The target was a response regulator receiver domain-containing protein from Alphaproteobacteria. Its site combined the face of a helix near the N-terminus with neighboring strand ends and loops, which offered nonpolar patches, charged side chains and exposed backbone.

Target sequence: MPLAGTRVFIVEDEALILDTLQDMLEDLGCHVVESAARVDEALAKLPSLDFDVAVLDVNVAGTRIDPVADVLAERGMPFFFASGYGRGSLPAAHSARVLLSKPYRTADLRAALHSVLPQ

The starting design was a helical minibinder of 71 residues: SRERRREIYREAAEIADRMSDEEFAEVQREYEEYREKHGENKEYFDILLALWVYAQGNGVDIEEVIEEFAQ

Predicted complex (target, then binder):
Amino acid sequence: MPLAGTRVFIVEDEALILDTLQDMLEDLGCHVVESAARVDEALAKLPSLDFDVAVLDVNVAGTRIDPVADVLAERGMPFFFASGYGRGSLPAAHSARVLLSKPYRTADLRAALHSVLPQ
Amino acid sequence: SRERRREIYREAAEIADRMSDEEFAEVQREYEEYREKHGENKEYFDILLALWVYAQGNGVDIEEVIEEFAQ
Repeated sequence: MPLAGTRVFIVEDEALILDTLQDMLEDLGCHVVESAARVDEALAKLPSLDFDVAVLDVNVAGTRIDPVADVLAERGMPFFFASGYGRGSLPAAHSARVLLSKPYRTADLRAALHSVLPQ
Repeated sequence: SRERRREIYREAAEIADRMSDEEFAEVQREYEEYREKHGENKEYFDILLALWVYAQGNGVDIEEVIEEFAQ
């Protein structure tokens, strides 16, 4: 299934990581419709935001990502996590979700997107 | 510097992206061994694997990369 036109929301506080991720997603044919560098910012944007999938950093400016992940799960929105740590860093309620290591590889990013997006 | 941090991370991502699955798995295993021996780097924990990839790809010590990244 092609990824062209997939709308992505990113929660990531490190600009260097965000820039690289945006470039990789664009190369895959995706469109980053919004980003947030803080949990409260993400929560404020979510009610009015239209997207297909979210990429959530587990470590966002010293705040746990749990509230964002909980809202996305409640709404049935696809998402996956990114972390510099292993699965132990995931929110307990979401410990079985897809997790990517940083730095991202294009093949891993593609696979994660296909695994969480509706067929 | 911010620009230097961005360059290091971007290069790490490019190096990783060129790796086969087997190569990336090996680098991750080596990184896990390093982390177990040296403990967690709390300041850079989110990107330490990327710094490891950069260091291995350029043949330099991880500690030198961490010092450079910190500036």

Nothing was measured experimentally; all structures and effects on binding were predictions of a model. Each variant was made from the best design so far and compared with it. Residues below belong to the binder unless assigned to the target.

## Variant 1: position 9

Tyr9 to Leu, in helix 1, was computed to be unfavorable. The tyrosine had rested against target Leu16, Ile17, Thr20 and Pro103, whereas the variant could not be placed reliably. Leucine was probably too short to span this largely nonpolar patch. The starting design was retained.

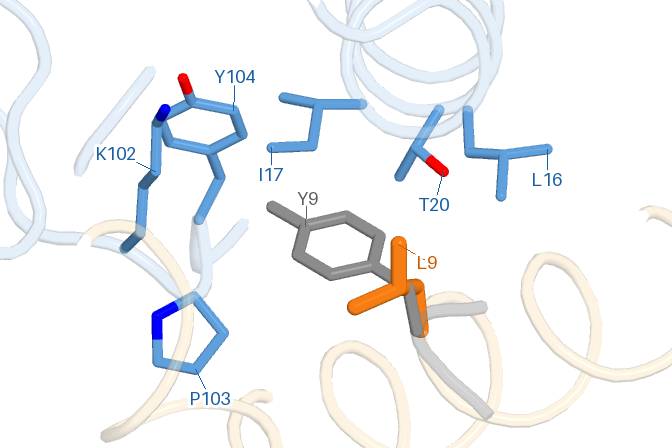
Tyr9 to Leu near target Leu16, Ile17, Thr20 and Pro103, with the old side chain gray, the new one orange and target residues blue. Throughout, dashed lines are the polar contacts of just the one model drawn; the discussion ignores those that don't recur across predictions.

## Variant 2: positions 13, 17, 24 and 45

Ala13 to Val, Asp17 to Ser, Phe24 to Arg and Phe45 to Tyr were together predicted to be damaging and were dropped. Asp17 had hydrogen-bonded to target Thr106, and Phe24 had lain against target Arg105. No dependable complex emerged. Repulsion between the two arginines was one possible cause, although no substitution was isolated.

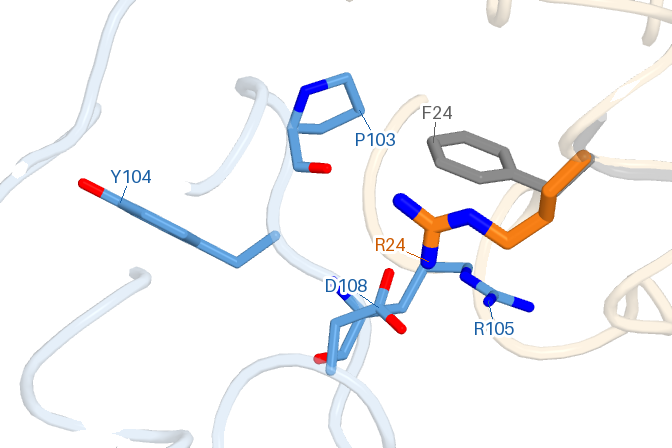
Phe24 to Arg, overlaid on the earlier pose, near target Pro103, Arg105 and Asp108.

## Variant 3: position 31

Tyr31 to Gln, in helix 2, was predicted to be tolerated but was not adopted. The tyrosine had only grazed target Gly84, and glutamine made no lasting contact. Arg35 took over from Asp46 in hydrogen-bonding to that glycine's backbone, perhaps an even exchange.

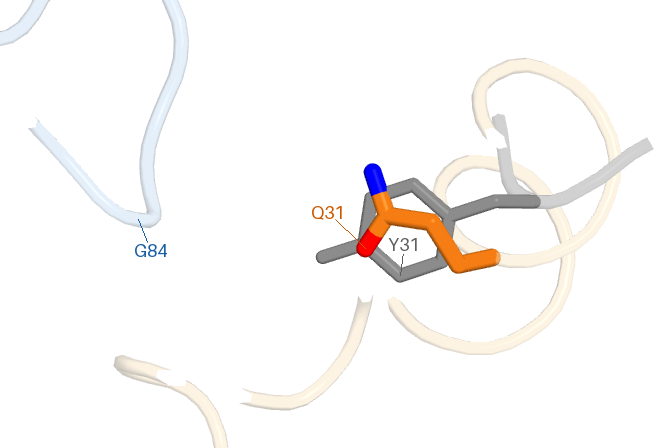
Tyr31 to Gln beside target Gly84.

## Variant 4: positions 5, 44, 45 and 49

Arg5 to Gln, Tyr44 to Asp, Phe45 to Tyr and Leu49 to Met were jointly computed to be favorable, and all were carried forward. In helix 3, Tyr45 preserved the ring's contact with target Tyr85, while adding packing on target Gly84 and a hydrogen bond to its backbone. Gln5 settled against target Leu16, Met49 stayed on target Pro103, and loop position 44 remained out of contact. The new hydroxyl plausibly suited the exposed backbone, but the gain belonged to the whole set.

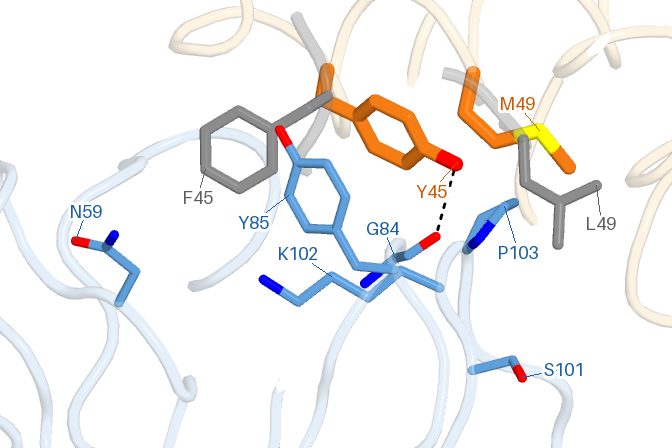
Phe45 to Tyr and Leu49 to Met near target Gly84, Tyr85 and Pro103.

## Variant 5: position 28

With Gln28 to Met, in helix 2, the design was less likely to bind, by the model, so glutamine stayed. Its light contact with target Ser101 and Lys102 disappeared, as did the backbone hydrogen bond from Ser20 to target Arg105. A nonpolar side chain may have been a poor match for this polar strand.

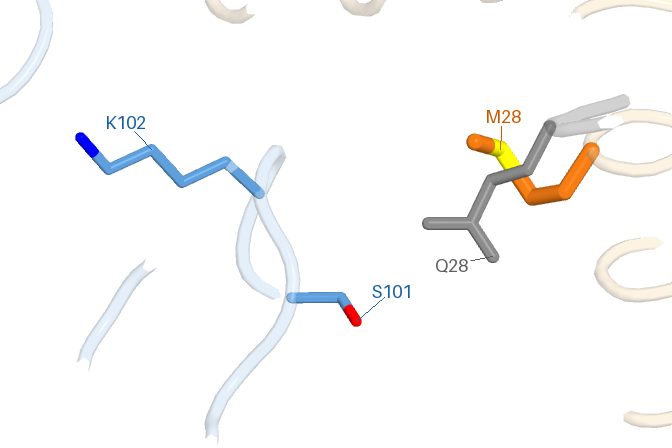
Gln28 to Met beside target Ser101 and Lys102.

## Variant 6: position 13

Ala13 to Val, in helix 1, was computed to be neutral and was not kept. Alanine had skimmed target Thr20 and Tyr104; valine packed against target Thr20 and Met24 without evident benefit. It was therefore unlikely to explain variant 2 by itself.

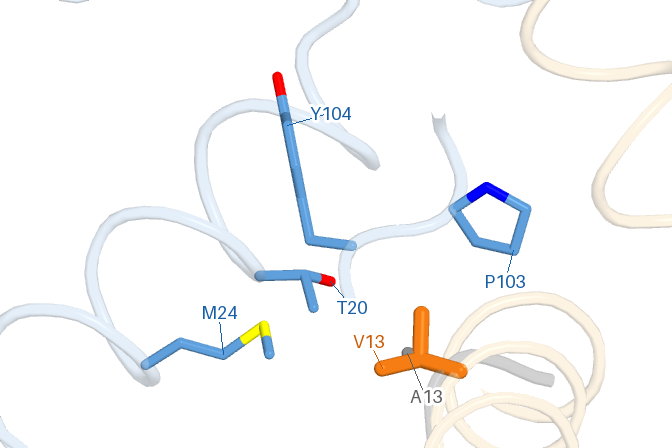
Ala13 to Val near target Thr20, Met24 and Tyr104.

## Variant 7: position 9

Tyr9 to Phe was predicted to be damaging and was rejected. Without its hydroxyl, the ring held on to target Leu16 but lost target Ile17 and Thr20. Together with the leucine result, this suggested that tyrosine's full reach or polar tip helped seat it against the target helix.

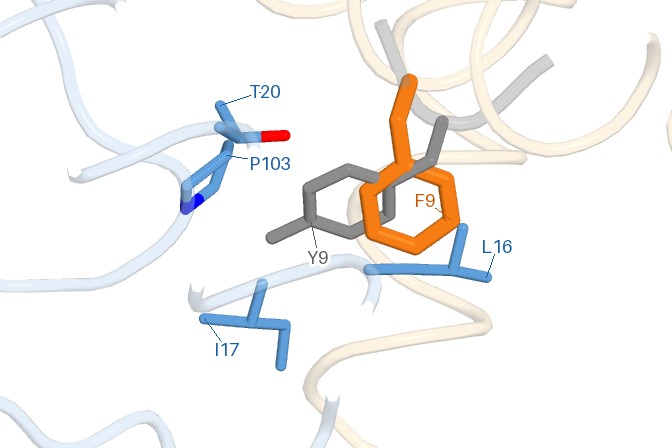
Tyr9 to Phe near target Leu16, Ile17 and Thr20.

## Variant 8: positions 13, 19, 20 and 24

Ala13 to Asp, Met19 to Val, Ser20 to Thr and Phe24 to Asp were computed to be strongly unfavorable as a group, and were discarded. No reliable pose remained. The backbones of Met19 and Ser20 had hydrogen-bonded to target Arg105, while Phe24 had covered target Ser101, Pro103 and Arg105. Losing that ring, or putting carboxylates beside nonpolar surface, could have been responsible.

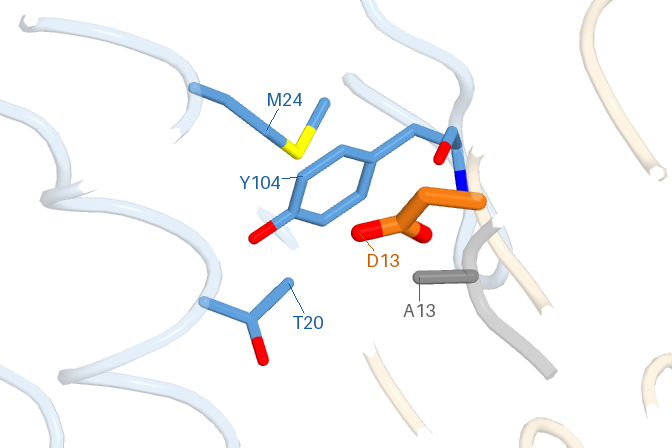
Ala13 to Asp near target Thr20, Met24 and Tyr104.

## Variant 9: position 47

Ile47 to Thr, in helix 3, left the design far less likely to bind, by the model. Isoleucine had leaned on target Glu14 and Ile17; with threonine, the binder's placement became uncertain. Both residues are beta-branched, so the missing property was probably nonpolar bulk. Isoleucine stayed.

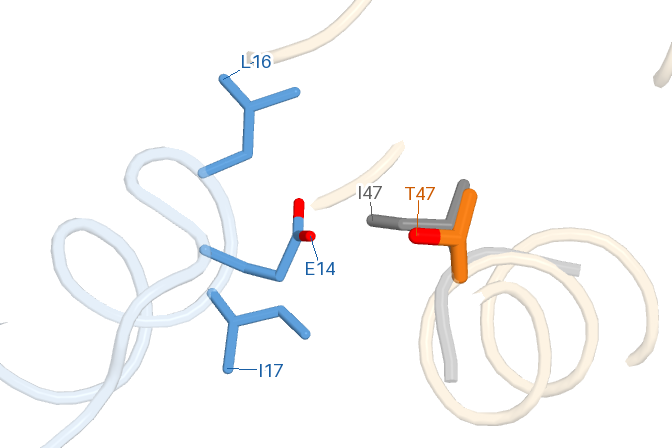
Ile47 to Thr near target Glu14, Leu16 and Ile17.

## Variant 10: positions 7, 42, 52 and 56

Glu7 to Arg, Lys42 to Glu, Trp52 to Tyr and Gln56 to Thr were predicted to be tolerated together, though none was adopted. Positions 7, 52 and 56 had no persistent target contact before or after. Loop residue 42 kept its hydrogen bond to target Tyr85, made through the binder's backbone.

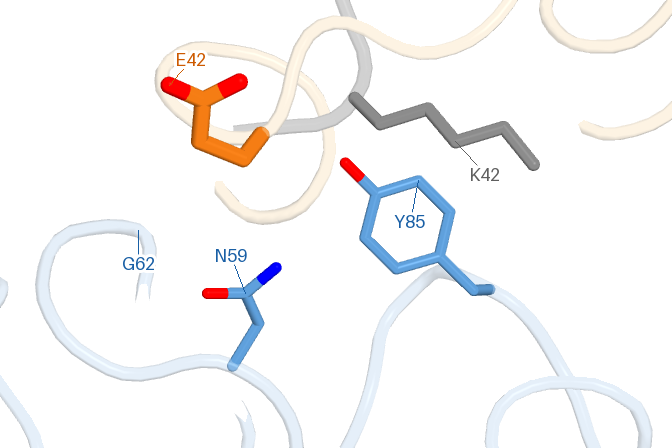
Lys42 to Glu near target Asn59, Gly62 and Tyr85, with the old binder overlaid on the new pose.

## Variant 11: positions 17, 24, 42 and 45

The combination of Asp17 to Gln, Phe24 to Glu, Lys42 to Trp and Tyr45 to Met was predicted to be severely damaging and was dropped. It gave no trustworthy complex. It removed the aspartate at target Thr106 and the rings beside target Pro103 and Tyr85, and any of these losses might have contributed.

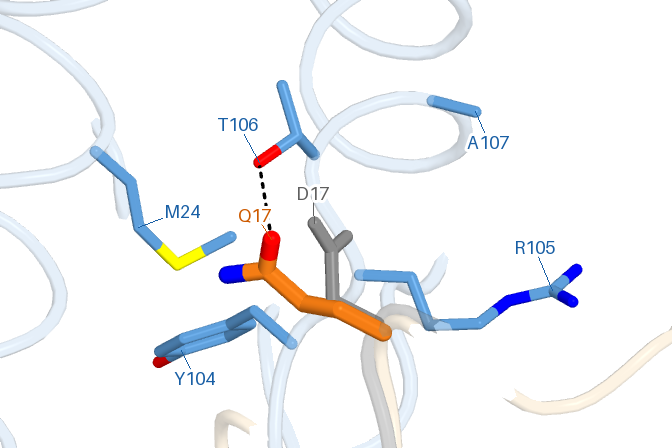
Asp17 to Gln near target Arg105, Thr106 and Ala107.

## Variant 12: position 42

Lys42 to Glu alone was computed to be neutral, and lysine remained. The backbone hydrogen bond to target Tyr85 survived the charge reversal, as expected of a contact that did not involve the binder's side chain.

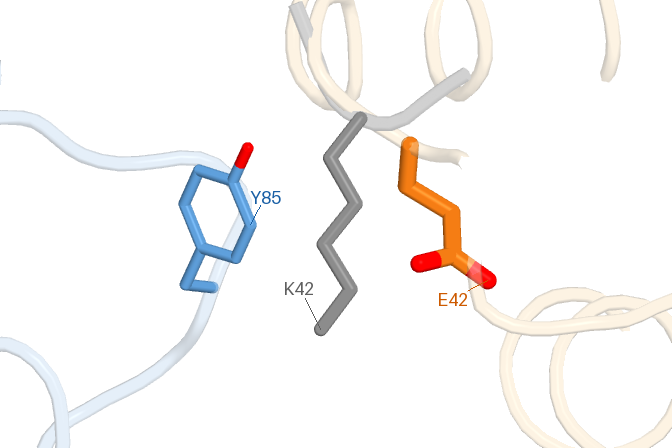
Lys42 to Glu beside target Tyr85.

## Variant 13: position 21

Asp21 to Trp, in helix 2, was computed to be unfavorable and was set aside. Aspartate had formed a salt bridge with target Arg105, which tryptophan merely brushed. The ion pair apparently outweighed any repulsion from nearby target Asp108.

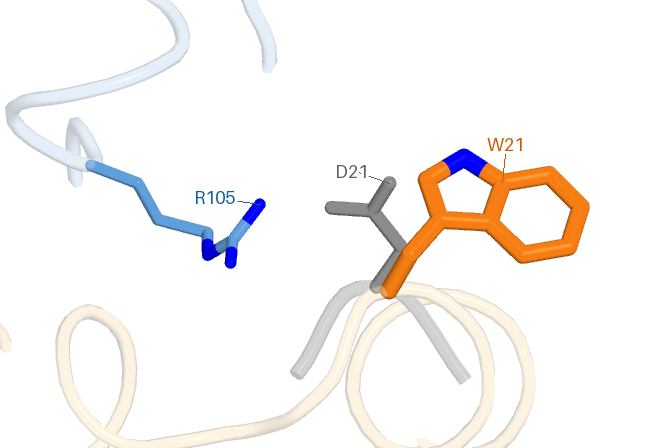
Asp21 to Trp beside target Arg105.

## Variant 14: position 19

Met19 to Trp, in the loop after helix 1, made the design less likely to bind, by the model, and was not kept. The backbone hydrogen bond to target Arg105 persisted, while Phe24 lost target Ser101 and Asp46 approached the like-charged target Glu12. These indirect shifts did not clearly explain the result.

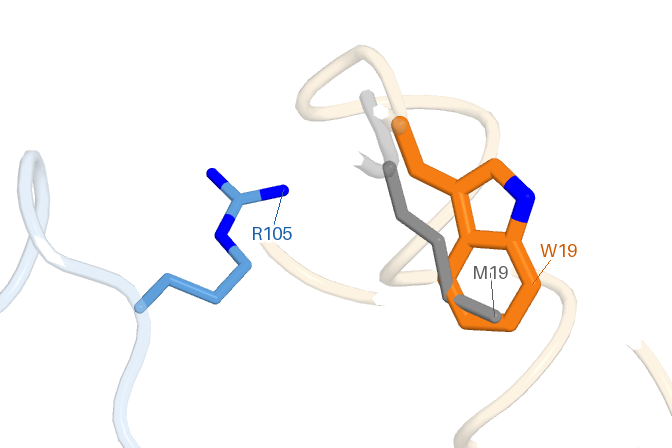
Met19 to Trp beside target Arg105.

## Variant 15: position 28

Gln28 to His was predicted to be highly advantageous, giving a new best design so far. Where glutamine had made only glancing contact, histidine packed against target Ser101 and hydrogen-bonded to the backbone of target Lys102. Its rigid ring probably presented a polar group more precisely than flexible glutamine, while methionine had offered no comparable group. Elsewhere, Ala16 gained packing on target Pro103 as Met49 loosened from it.

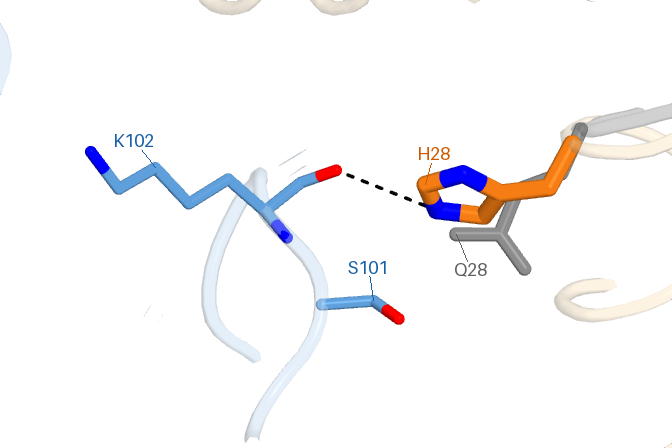
Gln28 to His beside target Ser101 and Lys102.

## Variant 16: position 17

Asp17 to Gly, late in helix 1, was computed to be very unfavorable and was rejected. Hydrogen bonds to the side chain and backbone of target Thr106 vanished, leaving glycine in faint contact with target Arg105. Met19 and Ser20 also lost their backbone bonds to that arginine. The aspartate seemingly anchored the adjoining loop, and glycine's flexibility may have added to the cost.

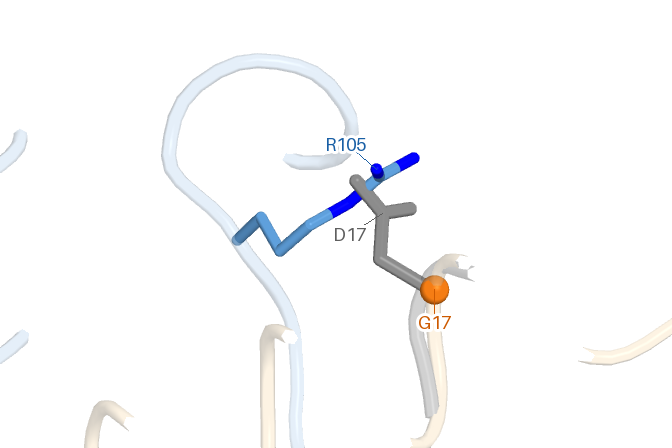
Asp17 to Gly near target Arg105, with the old binder overlaid on the new pose.

## Variant 17: positions 5, 24, 46 and 49

With Gln5 to Leu, Phe24 to Glu, Asp46 to Ser and Met49 to Ile, the design was much less likely to bind, by the model, and was abandoned. Its pose was unresolved. Serine could not reproduce the salt bridge from Asp46 to target Lys102, but the simultaneous loss of the Phe24 ring and the other changes obscured the cause.

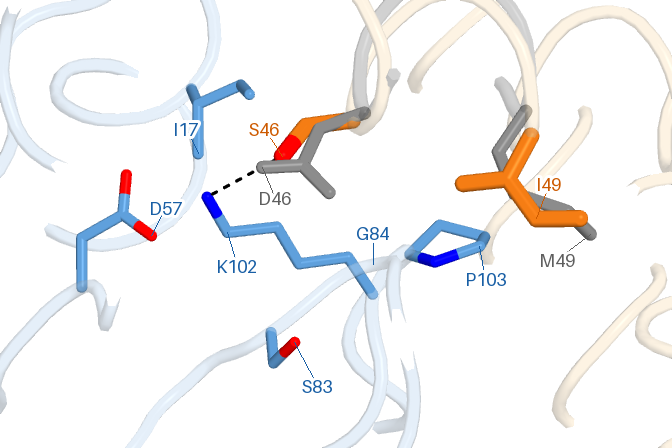
Asp46 to Ser and Met49 to Ile near target Asp57, Gly84, Lys102 and Pro103.

## Variant 18: position 42

Lys42 to Asp was predicted to be tolerated and was not carried forward. Lysine had no stable target contact in the His28 design. Aspartate restored the backbone hydrogen bond to target Tyr85, which apparently added little.

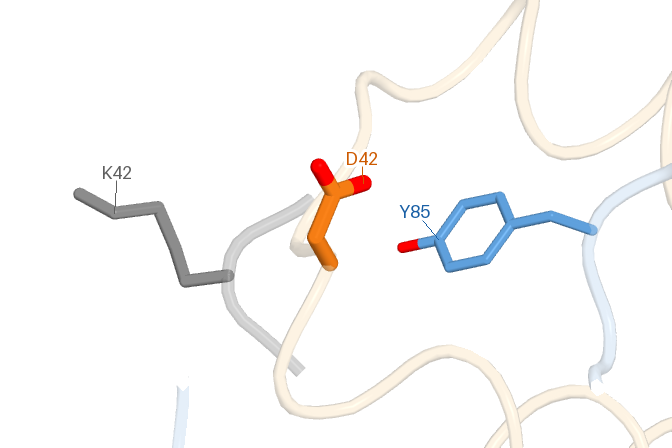
Lys42 to Asp near target Tyr85, with the old binder overlaid on the new pose.

## Variant 19: positions 6, 9, 16 and 17

Arg6 to Met, Tyr9 to Arg, Ala16 to Ser and Asp17 to Lys, all in helix 1, were predicted to be highly damaging and were discarded. No credible placement was found. The set removed the salt bridge from Arg6 to target Asp19 and altered the contact of Ala16 with target Pro103. It also replaced Tyr9 and Asp17, both sensitive when changed alone, so several losses probably combined.

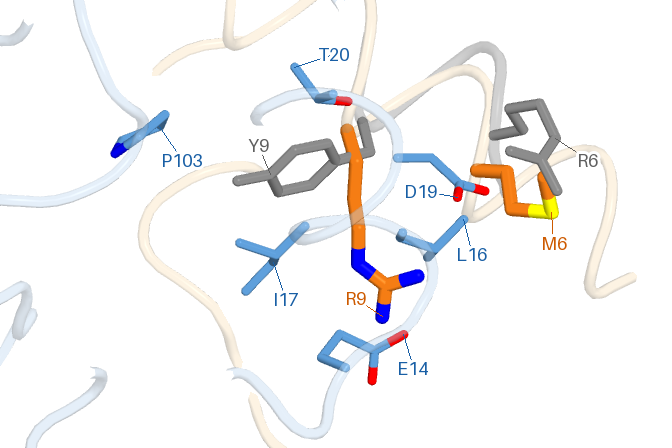
Tyr9 to Arg and Arg6 to Met, overlaid on the earlier pose, near target Leu16, Asp19 and Thr20.

## The resulting design

The best design overall was variant 15: SRERQREIYREAAEIADRMSDEEFAEVHREYEEYREKHGENKEDYDILMALWVYAQGNGVDIEEVIEEFAQ

It carried Gln5, His28, Asp44, Tyr45 and Met49 and was, by the model, far more likely to bind than the starting design, with a confidently predicted interface.

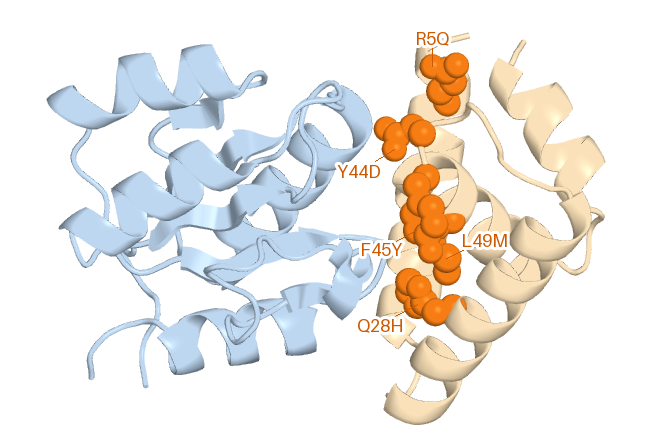
The final complex, with the target pale blue, the binder pale orange and side chains that differ from the start as orange spheres.

## What the target wanted

Along the target helix bearing Leu16, Ile17 and Thr20, the predictions favored tyrosine at binder position 9 and a bulky nonpolar residue at 47. Arg6 and Arg10 flanked this patch with salt bridges to target Asp19 and Asp23, though neither was tested alone. Around target Arg105 and Thr106, the predictions favored aspartates at 17 and 21, methionine over tryptophan at 19, and probably an aromatic ring at 24.

Exposed target backbone appeared to suit rings able to hydrogen-bond. Histidine at 28 gave the clearest predicted gain, while tyrosine at 45 had support only as part of a group. The neighboring Asp46 paired with target Lys102.

The predictions argued against trimming the side chains at 9, 17 or 47, or placing methionine at 28 or tryptophan at 21. Every variant with a charge at 24 also fared worse, though always alongside other substitutions. Valine at 13 and the changes tried at 7, 31, 42, 52 and 56 were predicted to be tolerated but brought no gain.